The target is a phasin, one of the proteins that coat the polyester storage granules of bacteria. The binding site combines helical surface with a largely hydrophobic loop near the end of the chain, and the binder is a nanobody of 126 residues.

Target sequence: MALDLTHTASIFKTDILSAVKNVTSKDLPAAAGFAQSQLQSLAQQSALVAGMIEANAFTPAEQIFYLDGLEQMAKGFAQTVIQVIEIEIEKLINAVVSAIYDAINSVAGVALVAPRVTA

Starting nanobody: QVQLVESGGGLVQAGGSLRLSCAASGRTLDDYAIGWFRQAQGKEREFVATIIWYDGYTYYTNSVKGRFTISRDDATNTVYLQMNSLKPEDTAIYYCAALEVTRPGTRISADTMDYWGQGTQVTVSS

The predicted pose of the binder on its target:
């Protein structure tokens, strides 16, 4: 089934915000406009990537390329968030990336191994 | 070479529980995803659940979330699949399988696994 990208993007936005809340105990402030814009872009791109994976539309090399892109966007988002919420950036990156992969796996019905940094 | 030996299959009534075991040997498992696939009669082998050995992170197919739990025991190099609330649709041969995870984005699927066990039958009667 083709995914509803608008609805799927709202799932990613919710899941990413929940991951931020879970590791920081804080909500991302609405006034953090650049971080909010990055979140929206990351959620929309994550939904597109999930839809392409669900449709089996990527070659293996394309899938790697776009998943790497999502990771870079997540890192950029984390860099902005740490300016308004105190947290170790690696902890935040892991939480956001894990939330994105969990949502991709759930909505696309696949089992992709997320990048994880451990001690 | 990783060798995988399954046990714990059998016949069970719907709503019942079983615990499958998979003993792994042959090398260190730190970089491996080890878990379970199943194959119902007339169907392709499908992913059920896996655990990443190093950090204990788990993956489940949607149809078993909330009912099945995968776990590991480091001391015995054994992976367990606790199957609760079993349904007739869970009837299949269950295979233990292992995959070396070499990069992020590695796909866990029947055609990517490096090593397989011999399989154990699980039958859920209505």
């Amino acid at each position: 089934m083709a995914l509803d990208l608008t609805h799927t993007a709202s799932i990613f936005k919710t899941d990413i915000l929940s991951a931020v809340k879970n590791v920081t105990s804080k909500d991302l402030p609405a006034a953090a406009g650049f971080a909010q814009s990055q979140l929206q872009s990351l959620a929309q791109q994550s939904a597109l990537v999930a839809g392409m994976i669900e449709a089996n539309a990527f070659t293996p090399a394309e899938q790697i390329f776009y998943l790497d892109g999502l990771e870079q966007m997540a890192k950029g988002f984390a860099q902005t968030v740490i300016q308004v919420i105190e947290i170790e950036i690696e902890k935040l990156i892991n939480a956001v990336v894990s939330a994105i992969y969990d949502a991709i796996n759930s909505v696309a019905g696949v089992a992709l191994v997320a990048p994880r940094v451990t001690a | 070479q990783v060798q995988l030996v399954e046990s714990g299959g059998g016949l069970v009534q719907a709503g019942g529980s079983l615990r499958l075991s998979c003993a792994a040997s042959g090398r260190t498992l730190d970089d491996y995803a080890i878990g379970w696939f199943r194959q119902a009669q007339g169907k392709e082998r499908e992913f059920v659940a896996t655990i990443i050995w190093y950090d204990g992170y788990t993956y489940y197919t949607n149809s078993v979330k909330g009912r099945f739990t995968i776990s590991r025991d480091d001391a015995t190099n054994t992976v367990y699949l606790q199957m609760n609330s079993l349904k007739p649709e869970d009837t299949a041969i269950y295979y233990c399988a292992a995959l070396e995870v070499t990069r992020p984005g590695t796909r866990i699927s029947a055609d990517t696994m490096d090593y397989w066990g011999q399989g154990t039958q699980v039958t859920v009667s209505s």

Every structure and binding outcome here comes from computer prediction, with nothing measured in an assay. Numbering runs sequentially along each chain, without an antibody scheme. All mutations are in the binder, and the starting design is the first running best.

The first mutant has leucine in place of Tyr57, serine in place of Tyr59 and methionine in place of Arg103. In CDR2, Tyr57 hydrogen-bonds to the target's Asp102 and lies against its Arg116, while Tyr59 touches its Val113 and bonds to its Ala114 backbone. In CDR3, Arg103 meets target Ile64. Is this bad news for binding?

Result: Yes, predicted binding suffers, and no reliable pose emerges. Losing Tyr59's packing and hydrogen bond is a plausible cause, but the three mutations cannot be separated.

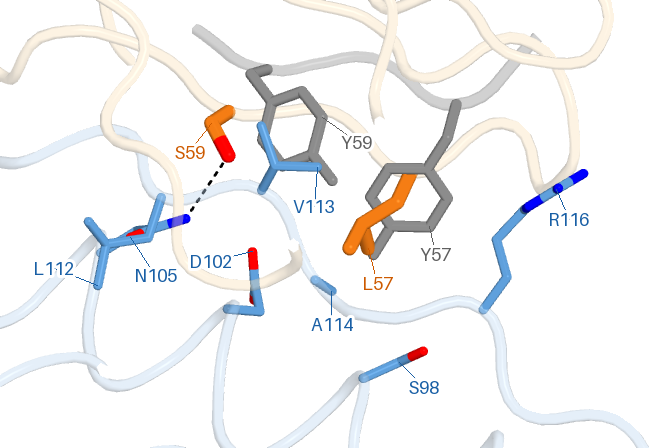
Serine at 59 and leucine at 57 near target Asp102, Val113 and Arg116, with old side chains gray, new ones orange and target residues blue. These views use one predicted model apiece and draw its polar contacts as dashes; only those that persist from model to model count as bonds in the text.

In CDR3, Arg107 rests on the target's Val110 and Leu112. With asparagine in place of Arg107, is binding tightened or loosened?

Result: Tightened, by the look of the prediction, so this becomes the running best. Asparagine keeps the Leu112 contact and hydrogen-bonds to the target's Ala111 backbone, although binder Thr106 stops packing against target Val113. A short amide probably suits the loop's exposed backbone better than a long, charged side chain.

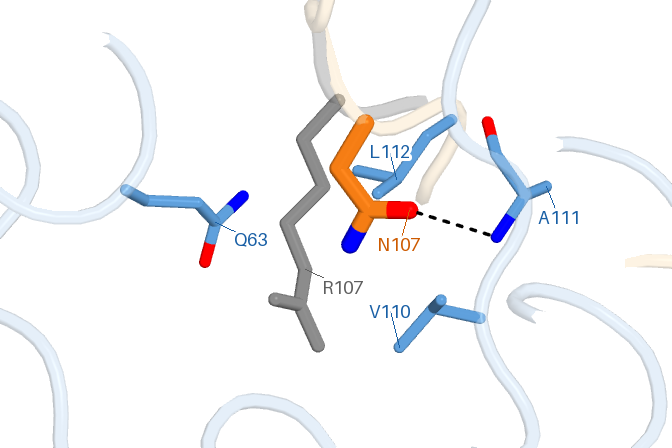
Asparagine in place of Arg107, with target Val110, Ala111 and Leu112.

Now take phenylalanine in place of Tyr57, asparagine in place of Pro104 and serine in place of Thr106. Tyr57 contacts the target's Asp102 and Arg116, Pro104 sits against its Pro115, and Thr106 pairs backbone to backbone with its Val113. Does this hurt or help?

Result: It hurts predicted binding badly, leaving no trustworthy pose. Removing the proline may loosen CDR3, though any of the three could contribute.

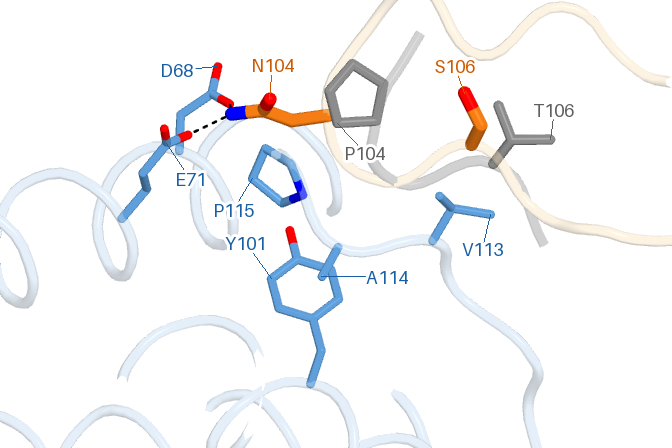
Asparagine at 104 and serine at 106, with target Val113, Ala114 and Pro115.

This mutant carries tyrosine in place of Arg103, isoleucine in place of Thr106 and glutamate in place of Asp111, all in CDR3. Arg103 touches the target's Ile64, Thr106 has its backbone bond to target Val113, and Asp111 makes no lasting contact. Is affinity enhanced over the running best?

Result: Yes, predicted affinity is enhanced, and all three carry forward. Tyr103 still meets Ile64, and Glu111 has no stable partner. Ile106 keeps the backbone bond and adds packing against Val113, a sensible hydrophobic match, although the credit belongs to the set.

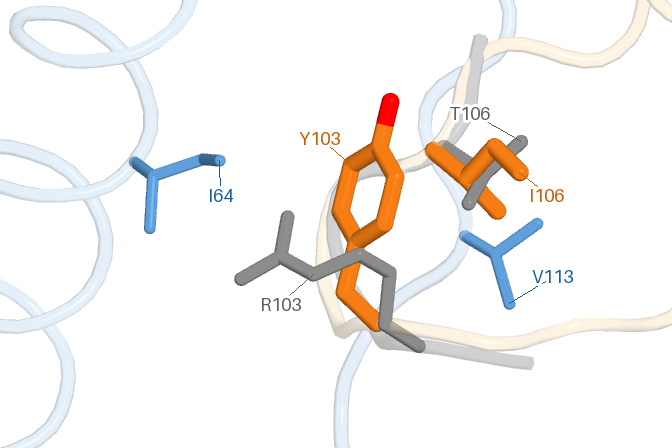
Isoleucine at 106 and tyrosine at 103, with target Ile64 and Val113.

Ile108 in CDR3 pairs its backbone with the target's Ala111 and leans on its Val113. If the binder carried methionine in place of Ile108, would binding get stronger?

Result: Yes, it is expected to strengthen, making this the running best. Methionine keeps both contacts and also packs against Ala111, while the binder's framework Asn62 gains a hydrogen bond to target Ser106. The longer, flexible side chain seems to cover more of this hydrophobic stretch.

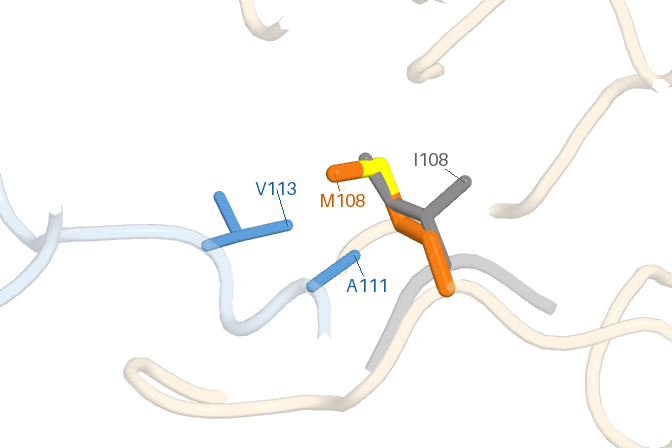
Methionine in place of Ile108, with target Ala111 and Val113.

Gly105 in CDR3 makes a backbone hydrogen bond with the target's Val113. Is aspartate in place of Gly105 bad news?

Result: Yes, predicted binding suffers heavily, and the model cannot place the binder with confidence. Where two backbones come this close, there may be no room for a side chain, let alone a charged one.

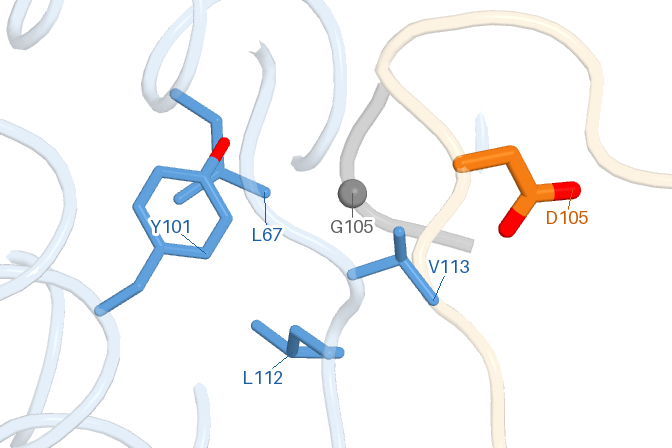
Aspartate in place of Gly105, laid onto the earlier pose, with target Leu67, Tyr101, Leu112 and Val113.

In the running best, Tyr57 lies against the target's Ser98 and Arg116. Does glutamate in place of Tyr57 tighten or loosen binding?

Result: Seemingly neither in the prediction, so tyrosine stays. Glutamate touches Arg116 and forms a salt bridge with it, but loses Ser98. Charge pairs exposed to water often gain little, which may apply here.

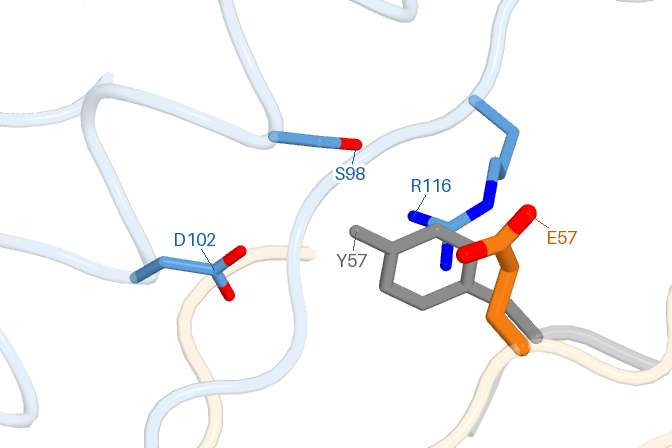
Glutamate in place of Tyr57, with target Ser98, Asp102 and Arg116.

Consider tryptophan in place of Asp55, tyrosine in place of Val101 and tyrosine in place of Asn107. Asp55 in CDR2 forms a salt bridge with the target's Arg116, Val101 in CDR3 touches its Val113, and Asn107 holds its Ala111 and Leu112. Do these mutations hurt or help?

Result: They hurt, with far weaker predicted binding and no dependable pose. Three large rings may crowd the interface, and the side chains that made a salt bridge and a hydrogen bond are gone.

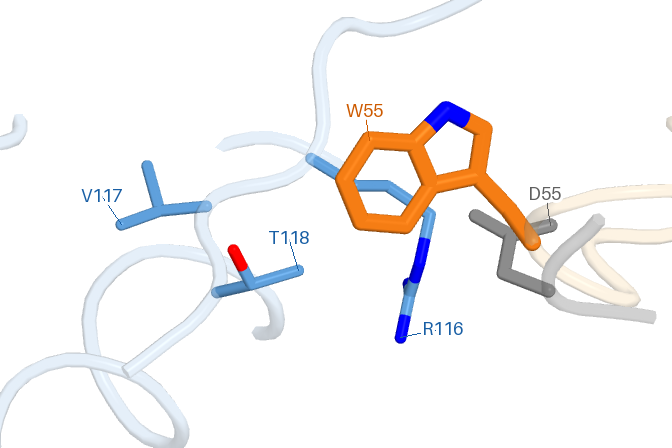
Tryptophan in place of Asp55, laid onto the earlier pose, with target Arg116, Val117 and Thr118.

Another mutant has phenylalanine in place of Tyr59, arginine in place of Gly105 and tyrosine in place of Asn107. The old residues hydrogen-bond to the target's backbone at Ala114, Val113 and Ala111 respectively. Is affinity enhanced?

Result: No, predicted affinity is greatly diminished, and the pose is uncertain. Phenylalanine lacks Tyr59's hydroxyl, and the other two mutations add bulk close to the target loop. Given the aspartate result, replacing Gly105 might be enough by itself.

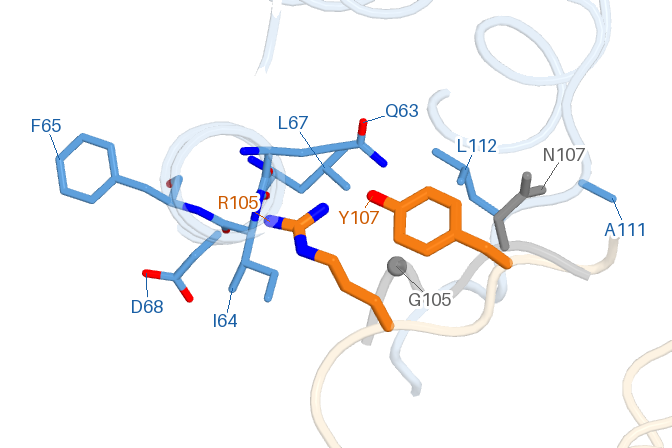
Arginine at 105 and tyrosine at 107, laid onto the earlier pose, with target Gln63, Ile64, Leu67 and Leu112.

Suppose the binder had serine in place of Tyr57, arginine in place of Asn107 and valine in place of Met108. The old residues contact the target's Ser98 and Arg116, its Ala111 and Leu112, and its Ala111 and Val113, respectively. Would binding get stronger?

Result: No, it is predicted to weaken. Ser57 has no steady contact, Arg107 returns to target Val110 and Leu112 without the hydrogen bond, and Val108 keeps only its backbone bond. CDR2 contacts also shift: Tyr59 trades the target's Val113 and Ala114 for its Asn105, Asp55 loses its salt bridge, and Tyr54 picks up target Ala114 and Arg116. Undoing the earlier gains at 107 and 108 is a likely explanation.

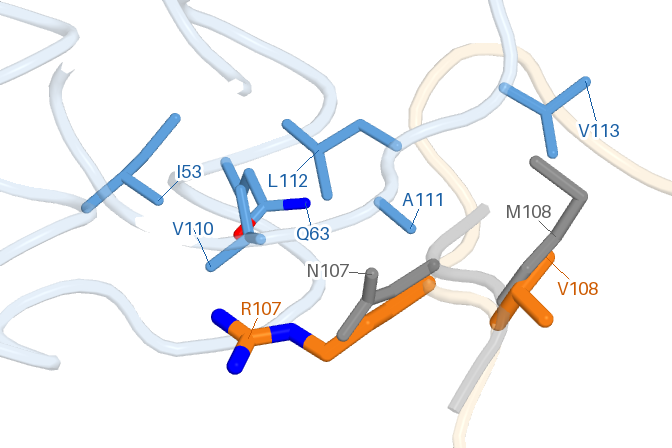
Arginine at 107 and valine at 108, with target Val110, Ala111, Leu112 and Val113.

Next come phenylalanine in place of Tyr54, glycine in place of Pro104 and tyrosine in place of Ile106. Tyr54 only grazes the target's Arg116, Pro104 meets its Pro115, and Ile106 both bonds to and packs against its Val113. Is this bad news?

Result: Yes, predicted binding drops sharply, with no convincing pose. Glycine could make CDR3 floppy, and tyrosine may fit poorly at 106, but neither effect is isolated.

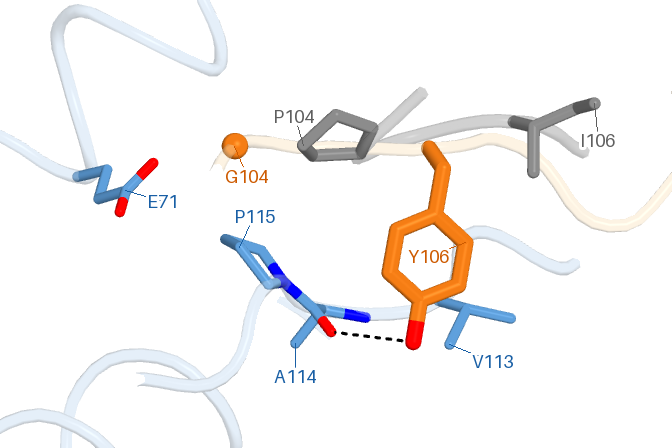
Tyrosine at 106 and glycine at 104, with target Val113, Ala114 and Pro115.

Asn107 hydrogen-bonds to the target's Ala111 backbone and touches its Leu112. With only phenylalanine in place of Asn107, is binding tightened or loosened?

Result: Greatly loosened, according to the model, which finds no reliable pose. Phenylalanine cannot make the side-chain hydrogen bond, and a rigid ring probably fits where flexible arginine did only with difficulty. That agrees with both mutants carrying tyrosine here.

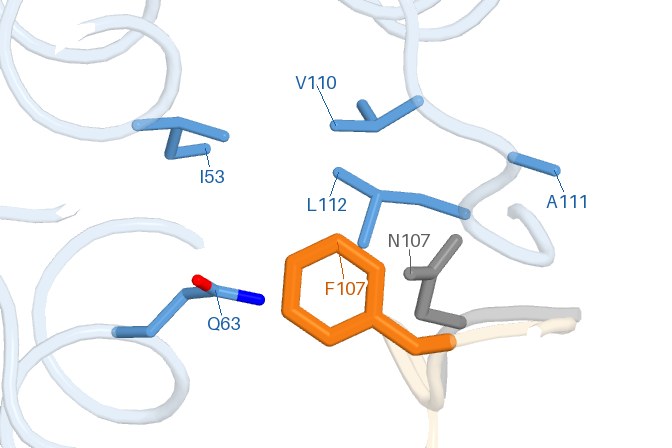
Phenylalanine in place of Asn107, with target Gln63, Val110, Ala111 and Leu112.

Tyr103 rests against the target's Ile64. Does going back to arginine in place of Tyr103 hurt or help?

Result: Neither, as predicted binding is about the same, and tyrosine is kept. Arginine also reaches Ile64, though binder Ile52 and Ile106 lose their packing on target Val113. Either a ring or a long chain seems to serve, suggesting that the earlier triple mutant owed more to Ile106 or Glu111.

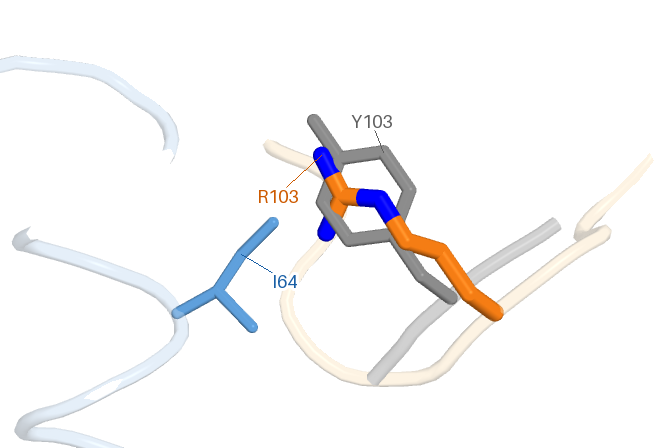
Arginine in place of Tyr103, with target Ile64.

Pro104 nestles against the target's Pro115. Does isoleucine in place of Pro104 enhance affinity?

Result: No, predicted affinity is much diminished. Isoleucine still touches Pro115 and also reaches target Asp68, so lost contacts do not explain it. Proline may be holding CDR3 in shape, which would also fit the mutants with asparagine or glycine here.

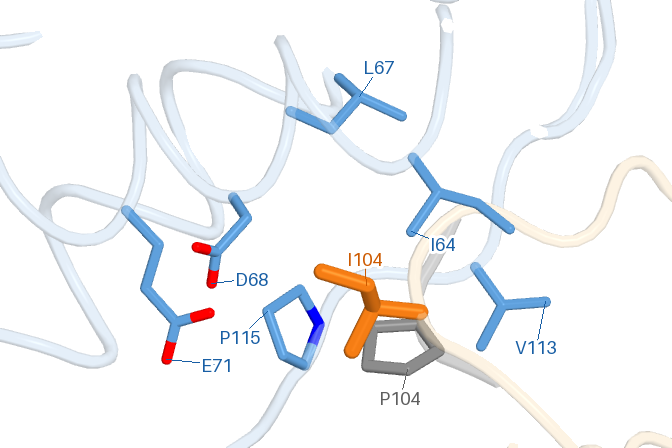
Isoleucine in place of Pro104, with target Asp68, Val113 and Pro115.

Take serine in place of Tyr57, isoleucine in place of Val101 and proline in place of Thr102. Tyr57 touches the target's Ser98 and Arg116, Val101 touches its Val113, and Thr102 in CDR3 has no regular partner. Would binding get stronger?

Result: Yes, it is predicted to, and this mutant becomes the running best. Ile101 stays on Val113, while Ser57 and Pro102 make no steady contact. Binder Ile52 loses Val113, and Asn62 loses its added bond to target Ser106. The contacts do not account for the gain. Proline might stiffen CDR3 or isoleucine fill space better, but neither is tested alone.

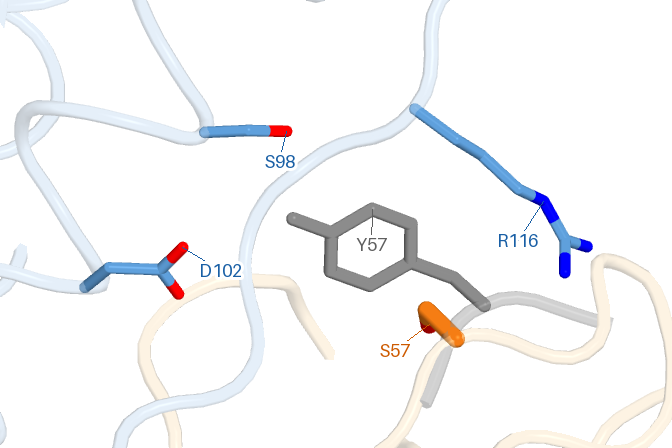
Serine in place of Tyr57, with target Ser98, Asp102 and Arg116.

Gly105 still pairs with the backbone of the target's Val113. Is tryptophan in place of Gly105 bad news?

Result: Yes, predicted binding falls steeply, and no credible pose remains. Acidic, basic and aromatic replacements all accompany large losses, which points to a need for glycine's small size or backbone freedom.

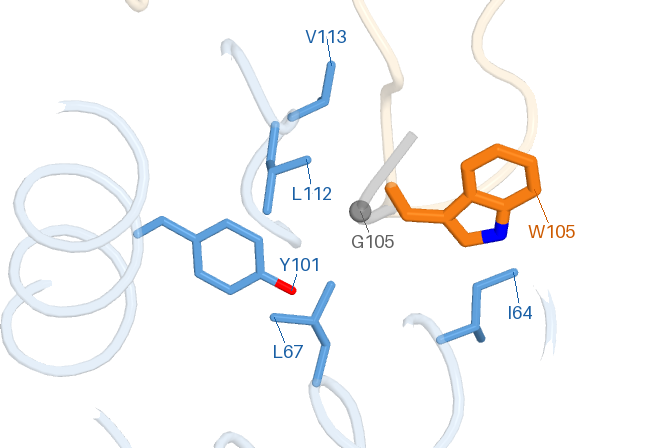
Tryptophan in place of Gly105, laid onto the earlier pose, with target Ile64, Leu67, Tyr101 and Val113.

This mutant has valine in place of Asp30, tyrosine in place of Asp31 and arginine in place of Ile106. The CDR1 aspartates make no lasting contact, whereas Ile106 bonds to and packs against the target's Val113. Is binding tightened or loosened?

Result: Much loosened in the prediction, with the pose unresolved. A charge beside hydrophobic Val113 is the obvious suspect, although the CDR1 mutations could matter too.

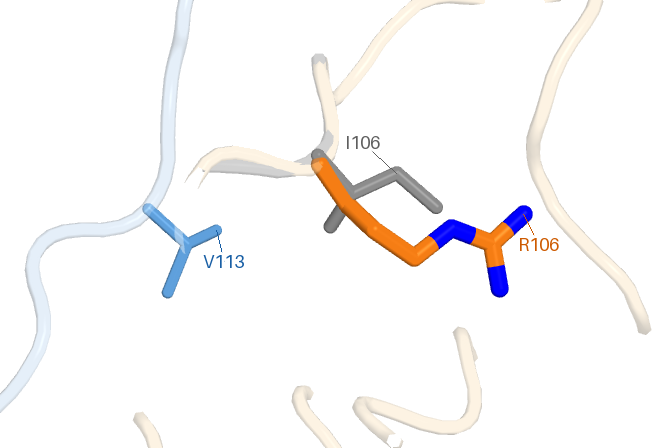
Arginine in place of Ile106, with target Val113.

The overall best design differs from the start by Ser57, Ile101, Pro102, Tyr103, Ile106, Asn107, Met108 and Glu111. Its predicted binding is far better than the starting nanobody's, and its interface is modelled with confidence.

Final nanobody: QVQLVESGGGLVQAGGSLRLSCAASGRTLDDYAIGWFRQAQGKEREFVATIIWYDGSTYYTNSVKGRFTISRDDATNTVYLQMNSLKPEDTAIYYCAALEIPYPGINMSAETMDYWGQGTQVTVSS

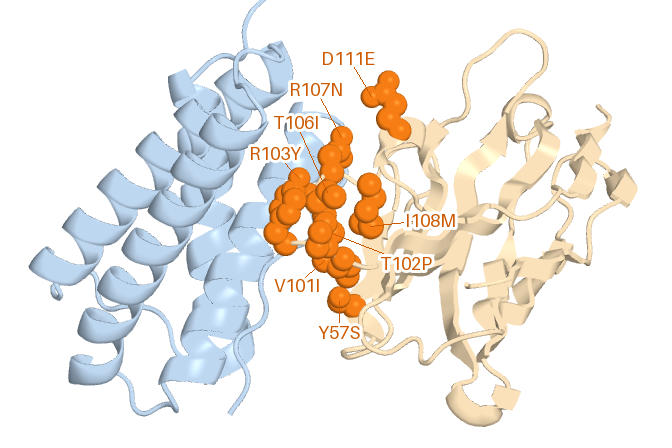
The final complex, with the target pale blue, the binder pale orange and the changed side chains as orange spheres.

The predictions favor a binder that grips the target's loop from Ala111 to Pro115. Binder positions 105, 106 and 108 pair with its backbone, while Asn107 and Tyr59 add side-chain hydrogen bonds. The target's Val113 is the hydrophobic hub, surrounded by the binder's Tyr59, Ile101, Ile106 and Met108. In the framework, Phe47 covers target Ala111 and Asn62 bonds to the backbone of target Ser106.

The clearest computed preferences are proline at 104, glycine at 105, asparagine at 107 and methionine at 108. Isoleucine at 106 and tyrosine at 59 look worth keeping, though they change only in combinations. Position 103 accepts tyrosine or arginine, and 57 is permissive, gaining nothing evident from a salt bridge. The predictions advise against a side chain at 105, an aromatic ring at 107, replacing Pro104 and, less certainly, a ring or charge at 106.